# Refining a helical minibinder against a UPF0225 protein

The target is the UPF0225 protein GCM10010123_25140, or possibly one domain of it. Its binding site is formed largely by loops and a short helical stretch, with both charged and nonpolar side chains. Every structure and binding effect here is inferred by computation rather than observed.

Target sequence: MSRRRQHRTDRAGTRPEDARPDRAGGTRPGPAGTRPGGPAGAAGPCPCGLGEPYGACCGRYHRGEPAPTAVALMRARYTAFARGDAGYLRRTWHPRTRPPRLDLDPGQEWTGLAVLATSGGGLFDAAGTVEFRARYRLGGRAGEVREHSAFARLDGQWLYVDGS

Starting binder, 79 residues: DEDEEREKREFIREVRAFIEELREFIRENGNDAALESLLRILTILLESYEETDDPRERRALRRELRELMREIRRYMARR

The two are predicted to dock like this:
Amino acid sequence: MSRRRQHRTDRAGTRPEDARPDRAGGTRPGPAGTRPGGPAGAAGPCPCGLGEPYGACCGRYHRGEPAPTAVALMRARYTAFARGDAGYLRRTWHPRTRPPRLDLDPGQEWTGLAVLATSGGGLFDAAGTVEFRARYRLGGRAGEVREHSAFARLDGQWLYVDGS
Amino acid sequence: DEDEEREKREFIREVRAFIEELREFIRENGNDAALESLLRILTILLESYEETDDPRERRALRRELRELMREIRRYMARR
């Protein structure tokens, strides 16, 4: 039996359990588009909130295009949490900090993302940080995660390191 | 149409030439993990540009490729 252990007592960002798929248009998205491996969900709005369709936004990174900046990776990882894509989260987690298991809570519905600040993490940087706020619903209750996340480039690829 | 297809072919040649220029720069100037990542991104974007049949998407990809090449050139000139 899984309780949301330490959800409020950990840093907001006990990331393995914080994400649930949700869409910006969560009021009436088609069920077939909720977790697509295919095009049906690609036309819906990207959960990251930039105003583009998923397939032209974070979906590019989920299909294998490297994220060019730390903030692009952070948005792609948020979208992966919102869509239940644990594979992407594991692939983009720095090996030194990656948790042994990543279990996403299917009851946690991510409802919005705001990027609050960045430092470094640009096209030519080797490291950077992103501070963000992610909102969710769980069991009918609203909540939020605020995290100052660290990112580093390893073998040319931006990876998530950890957060505080 | 014919004008759009000619424009596409010309742009593909432009991007390919830039990719070769970037490869040569990387070889001559030592490893640069950011440039190697951007080289992979350019390659993927060019493939998407070649494959899309949607003129609106093609125009958006062209703008993105041009902007990225411009930023990389600026960076290379400072190195």

At the start, the binder's helix 2 lies against target Glu65, Pro66, Pro68 and Gly156, while helix 3 forms a salt bridge with target Arg60. Both helices touch target Leu123 and Phe124. Each step makes substitutions in the parent, meaning the best binder so far.

## Step 1: S37N

S37N replaces a helix 2 serine that rests against target Gly156 and hydrogen-bonds to its backbone. If this substitution were made, binding would probably be compromised.

The variant has no reliable modelled pose. Asparagine's longer side chain may be unable to reproduce the serine's hydrogen bond in this parent, which is retained.

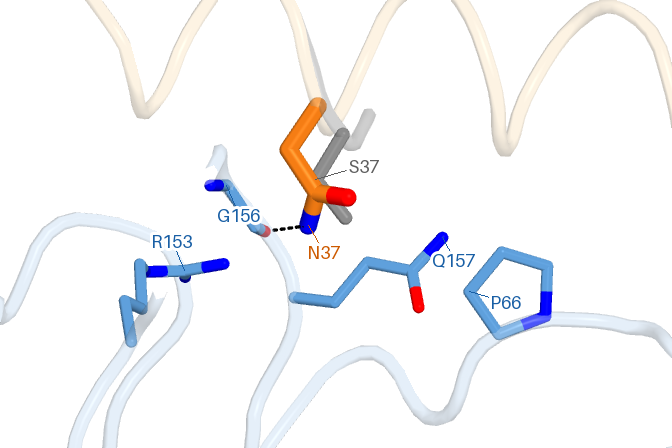
S37N near target Pro66, Arg153 and Gly156, with the old side chain gray, the new one orange and target residues blue. The close-ups each come from a single predicted structure, whose polar contacts are dashed; the text counts only contacts that most of the models share.

## Step 2: I72K

I72K alters a helix 3 isoleucine that only grazes target Phe124. Taken alone, this variant is predicted to bind less tightly than the parent.

No dependable pose emerges, and the substitution is dropped. A charge may be unwelcome beside the aromatic ring, or the isoleucine may help hold the binder's helices together.

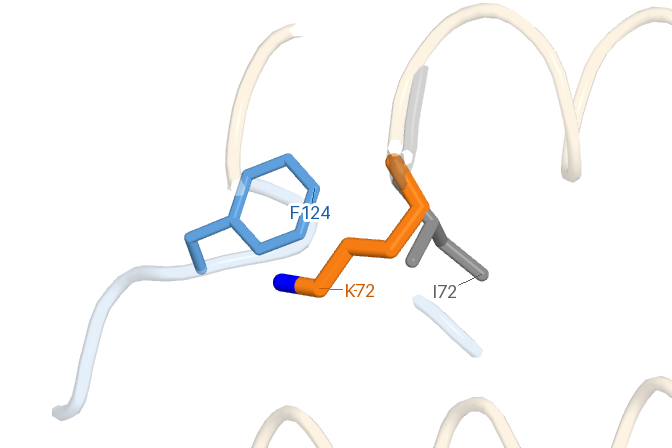
I72K beside target Phe124, with the variant laid onto the parent's pose.

## Step 3: E71L

E71L exchanges a helix 3 glutamate, which leans on target Leu123, for leucine. The variant's predicted affinity decreases.

A nonpolar partner for Leu123 looks sensible, yet the binder cannot be placed with confidence, so there are no contacts to explain the result. Glutamate stays.

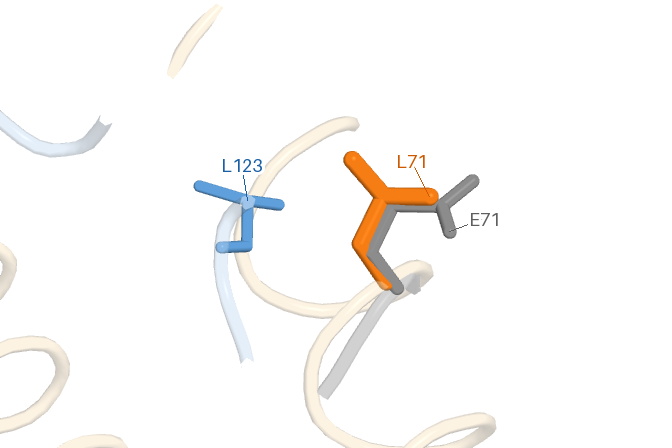
E71L next to target Leu123, overlaid on the parent's pose.

## Step 4: E71I

E71I puts isoleucine in place of the same glutamate against target Leu123. In silico, affinity declines relative to the parent, which is kept.

The pose is again uncertain. Both results suggest a partly exposed position, where glutamate can touch the target with its carbon chain while its charge stays in water.

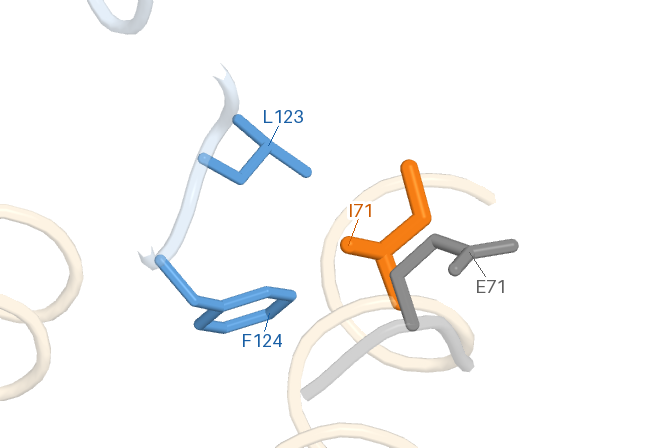
E71I near target Leu123 and Phe124, overlaid on the parent's pose.

## Step 5: D1S, A33V, L38P and L68A

In the binder, Asp1 has no lasting target contact and helix 2's Ala33 brushes target Gly156. Leu38 (helix 2) packs against target Leu123 and Phe124, and Leu68 (helix 3) against Leu123. If D1S, A33V, L38P and L68A were made together, binding would probably be about the same.

Ser1 and Val33 make no steady contact, Pro38 keeps both partners, and Ala68 hardly reaches Leu123. Binder Ser37 moves from target Gly156 to Arg153, and Ala34 leaves Phe124. Binder Glu57 and Ile72 gain target Arg60 and Leu123, respectively. Gains and losses may cancel, and the parent stands.

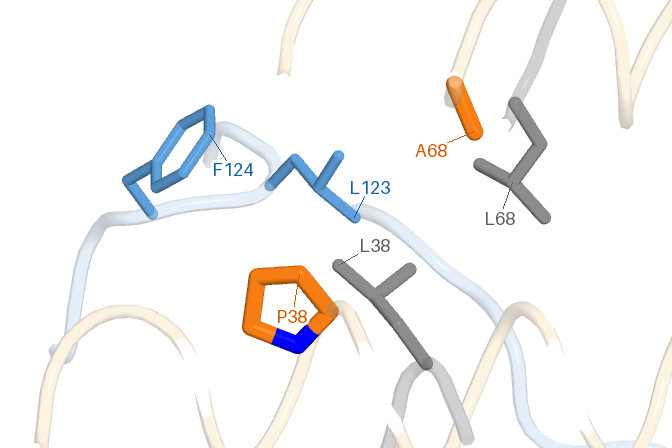
L38P and L68A beside target Leu123 and Phe124.

## Step 6: A34K

A34K replaces a helix 2 alanine that sits against target Phe124. On its own, this variant is expected to bind less tightly than the parent.

It has no trustworthy pose and is discarded. A long, charged side chain plausibly fits poorly where a methyl group meets the ring.

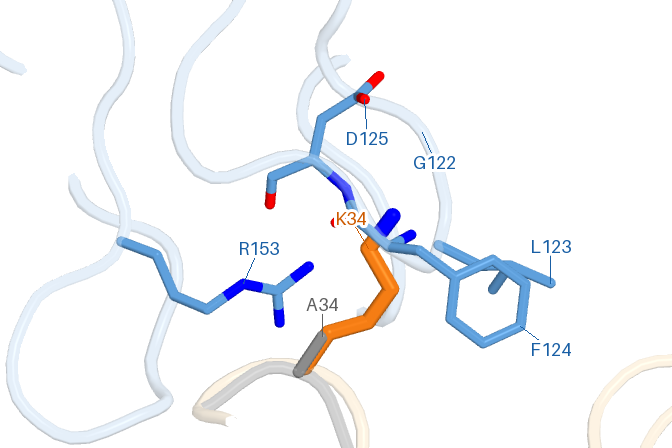
A34K near target Leu123, Phe124 and Asp125, overlaid on the parent's pose.

## Step 7: A60V

A60V enlarges a helix 3 alanine that has no lasting contact with the target. The variant's computed affinity increases.

Valine packs against target Glu52. Its extra methyl groups probably bridge a gap that alanine leaves open, since even a charged residue offers carbons to pack against. This variant becomes the parent.

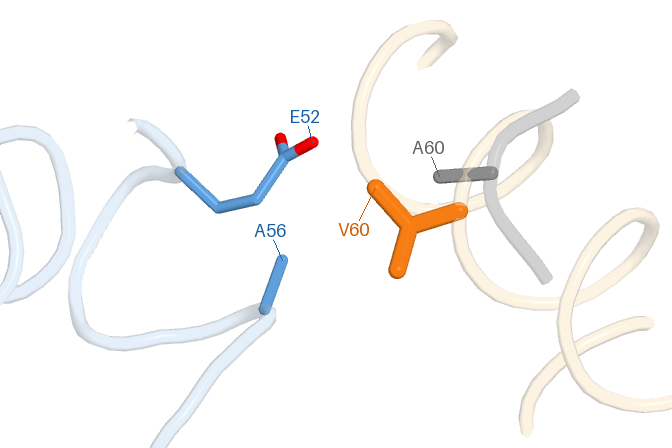
A60V near target Glu52 and Ala56, with the old binder laid onto the new pose.

## Step 8: L38P

L38P now comes alone, replacing the helix 2 leucine that contacts target Leu123 and Phe124. In silico, affinity improves greatly over the parent, and Pro38 is carried forward.

Proline keeps both contacts. Binder Glu57 gains packing on target Arg60, and binder Arg59 forms a salt bridge with target Glu52. Binder Ala34, Ile41 and Glu71 lose their packing on target Phe124, Pro66 and Leu123, respectively.

Proline usually disturbs helices, but here its compact ring may let the binder settle at a more favorable angle. In step 5, the accompanying substitutions or the absence of Val60 may have hidden this benefit.

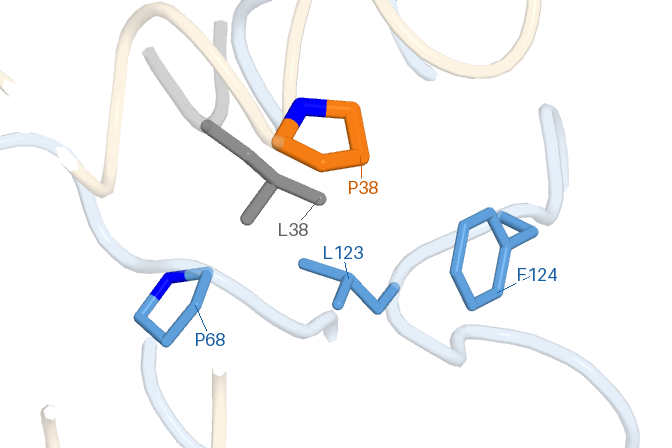
L38P among target Pro68, Leu123 and Phe124.

## Step 9: A34Q

A34Q changes the helix 2 alanine, which now only skims target Phe124. If it were made, binding would probably be essentially untouched.

Glutamine hydrogen-bonds to the backbone of Phe124, perhaps merely replacing bonds to water. This parent tolerates a long neutral side chain here, but alanine is retained.

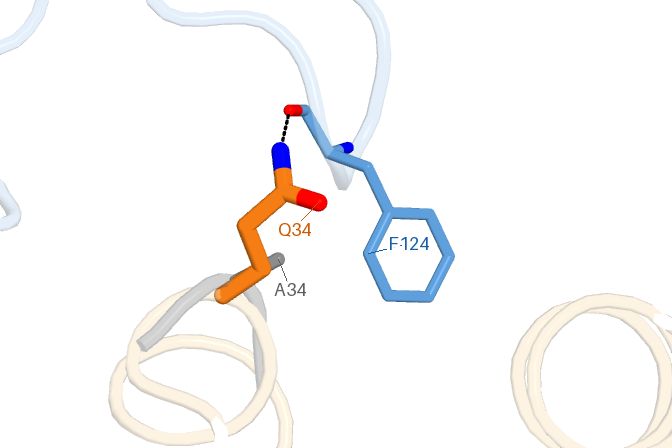
A34Q beside target Phe124.

## Step 10: L45N, V60H, R63N and I72F

Binder Leu45, in helix 2, packs against target Glu65. In helix 3, Val60 contacts target Glu52 and Ala56, Arg63 forms a salt bridge with Glu52, and Ile72 grazes target Leu123 and Phe124. With L45N, V60H, R63N and I72F together, the variant is predicted to bind less tightly.

Asn45 makes only glancing contacts, Asn63 loses the bridge, and binder Glu57 leaves target Arg60. His60 keeps both partners and hydrogen-bonds to the Ala56 backbone, while Phe72 packs against Phe124. The losses seem to outweigh the gains, though no single substitution can be blamed. None is kept.

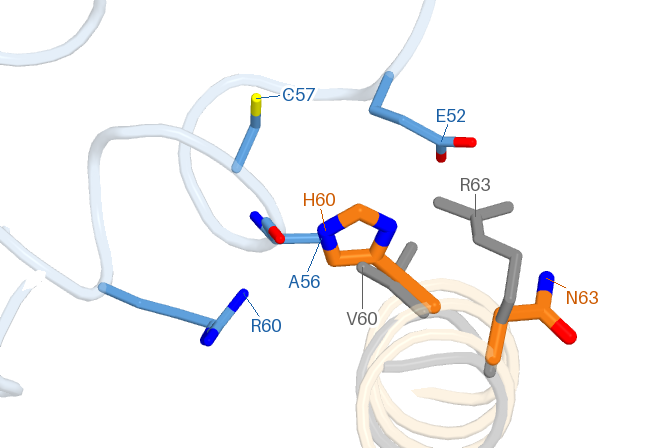
V60H and R63N near target Glu52, Ala56 and Arg60.

## Step 11: V60K

V60K replaces the helix 3 valine that rests on target Glu52 and Ala56. The variant's predicted affinity decreases sharply.

Lysine forms a salt bridge with Glu52 but lies close to the like charge of target Arg60. Binder Arg59 loses its own bridge to Glu52, and binder Glu57 loses its packing on target Ala56 and Arg60. One new ion pair apparently disrupts a better arrangement, so valine stays.

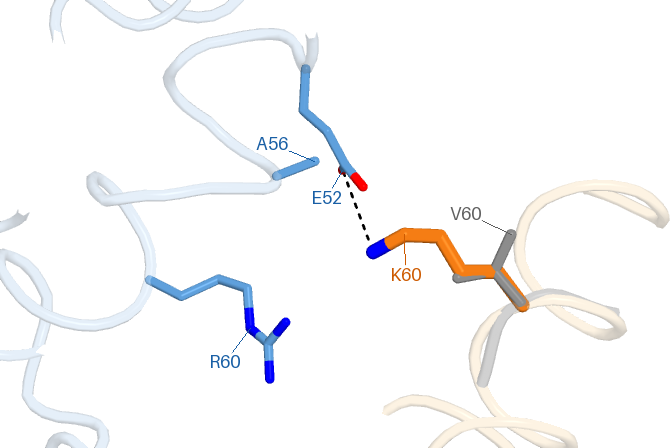
V60K among target Glu52, Ala56 and Arg60, with the old binder laid onto the new pose.

## Step 12: I44N

I44N swaps a helix 2 isoleucine, packed against target Pro66, for asparagine. In silico, affinity falls far below the parent's.

Asparagine scarcely reaches Pro66, and binder Glu57 again separates from target Arg60. A polar amide is likely a poor partner for the nonpolar proline ring. Isoleucine is retained.

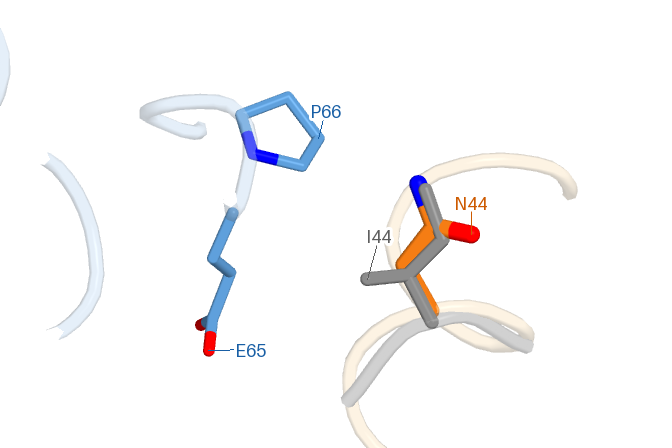
I44N beside target Glu65 and Pro66.

## Step 13: R56Y

R56Y alters a helix 3 arginine that lies against target Pro53. If it were made, binding would probably suffer.

Tyrosine packs against target Pro53 and Ala56 and hydrogen-bonds to Glu52. However, binder Arg59 and Val60 lose Glu52, and binder Glu57 loses Ala56. The bulky ring seems to make its contacts at its neighbors' expense, and the parent is kept.

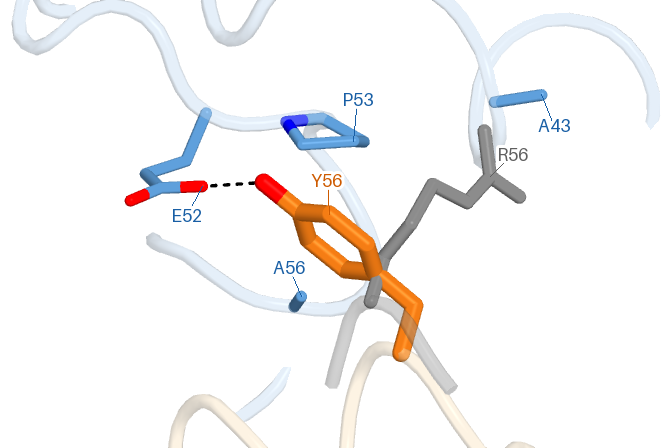
R56Y near target Glu52, Pro53 and Ala56.

## Step 14: I44V, E57D, E71M and I72V

Binder Ile44, in helix 2, contacts target Pro66. In helix 3, Glu57 packs against target Ala56 and Arg60 and forms a salt bridge with target Arg63, while Glu71 and Ile72 brush target Leu123 and Phe124. Combining I44V, E57D, E71M and I72V is expected to make binding much weaker.

Val44 packs against target Glu65 and Pro66, Met71 against Leu123, and Val72 against Phe124. Asp57, however, keeps only a faint contact with Ala56, and binder Arg59 and Val60 lose target Glu52. Aspartate's shorter reach is a plausible cause, although it is not isolated. All four are dropped.

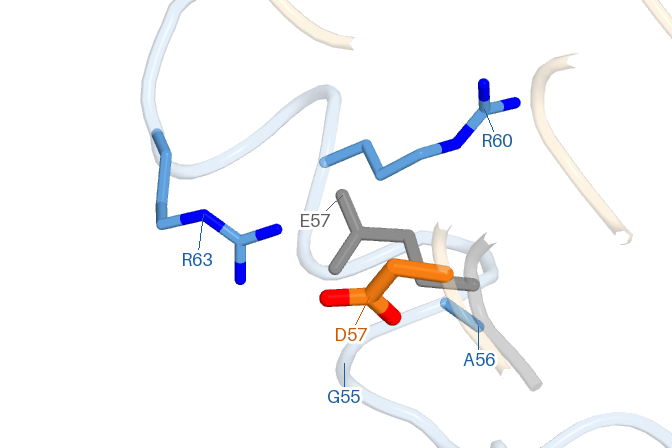
E57D near target Ala56, Arg60 and Arg63.

## Step 15: E36R, S37N, R56D and E64L

In the binder's helix 2, Glu36 has no steady contact and Ser37 now rests on target Arg153. In helix 3, Arg56 contacts target Pro53, while Glu64 pairs with target Arg60 but sits near the like charge of target Glu65. With E36R, S37N, R56D and E64L, predicted affinity increases, giving a new parent.

Arg36 stays clear of the target, Asn37 packs against Gly156, and Asp56 keeps Pro53. Leu64 lightly touches target Arg60, Tyr61, Glu65 and Pro68, giving up both the bridge and the repulsion. Binder Ile72 gains target Leu123, although Val60 loses target Ala56 and Glu57 comes near target Glu65.

Removing the charge at binder position 64 may help, but the credit belongs to the group. S37N, unfavorable in step 1, is acceptable in this changed setting.

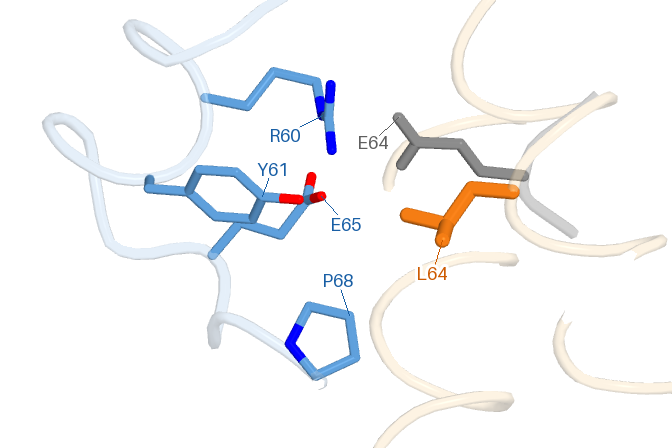
E64L among target Arg60, Tyr61, Glu65 and Pro68.

## Step 16: D56P

D56P replaces the helix 3 aspartate lying against target Pro53. In silico, affinity is on par with the parent.

Proline preserves the contact, suggesting that it needs no particular charge. With nothing gained, aspartate stays.

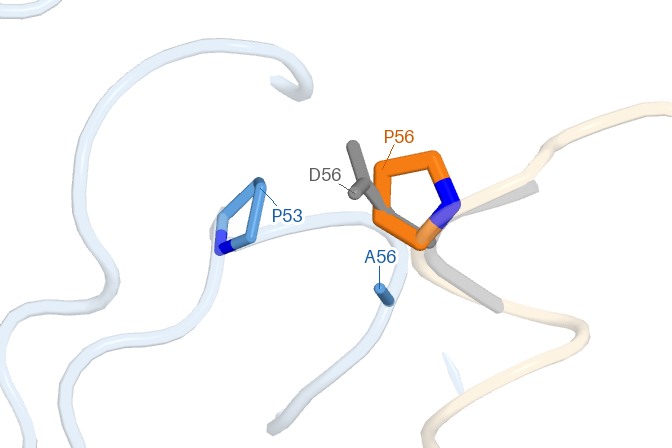
D56P beside target Pro53 and Ala56.

## Step 17: R63T

R63T replaces the helix 3 arginine that forms a salt bridge with target Glu52. If it were made, binding would probably change little.

Threonine makes no lasting contact. The bridge appears dispensable, perhaps because binder Arg59 also pairs with Glu52. The parent is retained.

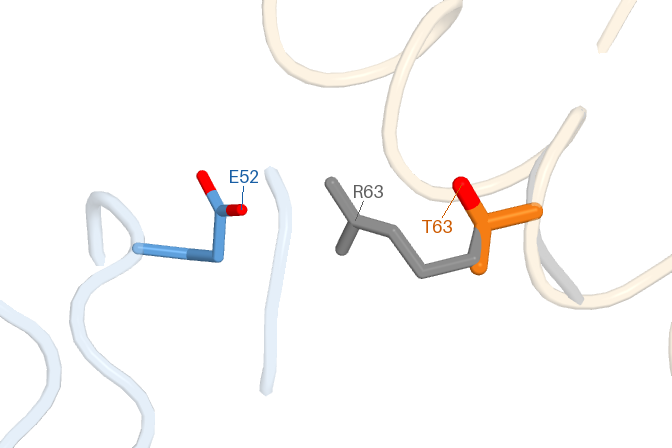
R63T near target Glu52.

## The resulting design

The best design is the step 15 variant, carrying E36R, S37N, L38P, R56D, A60V and E64L. It has a confidently modelled interface and is predicted to bind far better than the starting binder.

Final sequence: DEDEEREKREFIREVRAFIEELREFIRENGNDAALRNPLRILTILLESYEETDDPDERRVLRRLLRELMREIRRYMARR

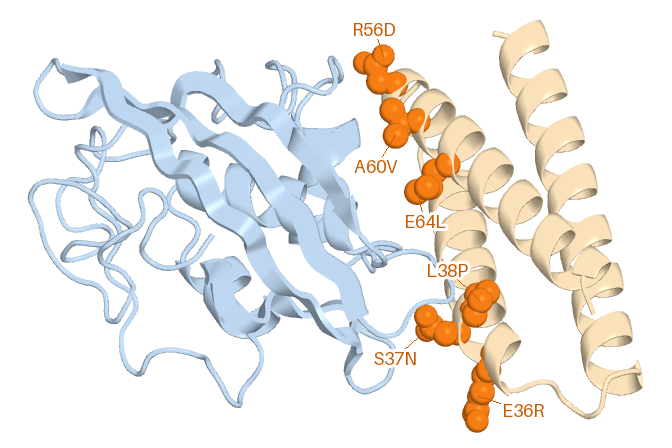
The final complex, with the target pale blue, the binder pale orange and side chains that differ from the start as orange spheres.

## What this target wants from a binder

The predictions favor nonpolar cover for target Leu123 and Phe124, supplied by binder Leu35, Pro38, Leu68, Ile72 and Tyr75. Proline at position 38 gives the largest isolated gain. Along helix 2, Ile41 and Ile44 provide aliphatic partners for target Pro68 and Pro66, while Arg40 hydrogen-bonds to the target Gly156 backbone and Ser48 to target Glu65.

On helix 3, the predictions favor a compact nonpolar residue at position 60 and Arg59 paired with target Glu52. Binder Glu57 appears to need its full length to lie along target Ala56 and Arg60 and reach target Arg63. Binder position 63 is more permissive, and position 56 accepts aspartate or proline.

In the parents tested, the predictions disfavor lysine at binder positions 34, 60 and 72, asparagine at 44, tyrosine at 56, and leucine or isoleucine at 71. Around target Glu52 especially, they favor preserving the neighboring contacts over adding a salt bridge or hydrogen bond that displaces them.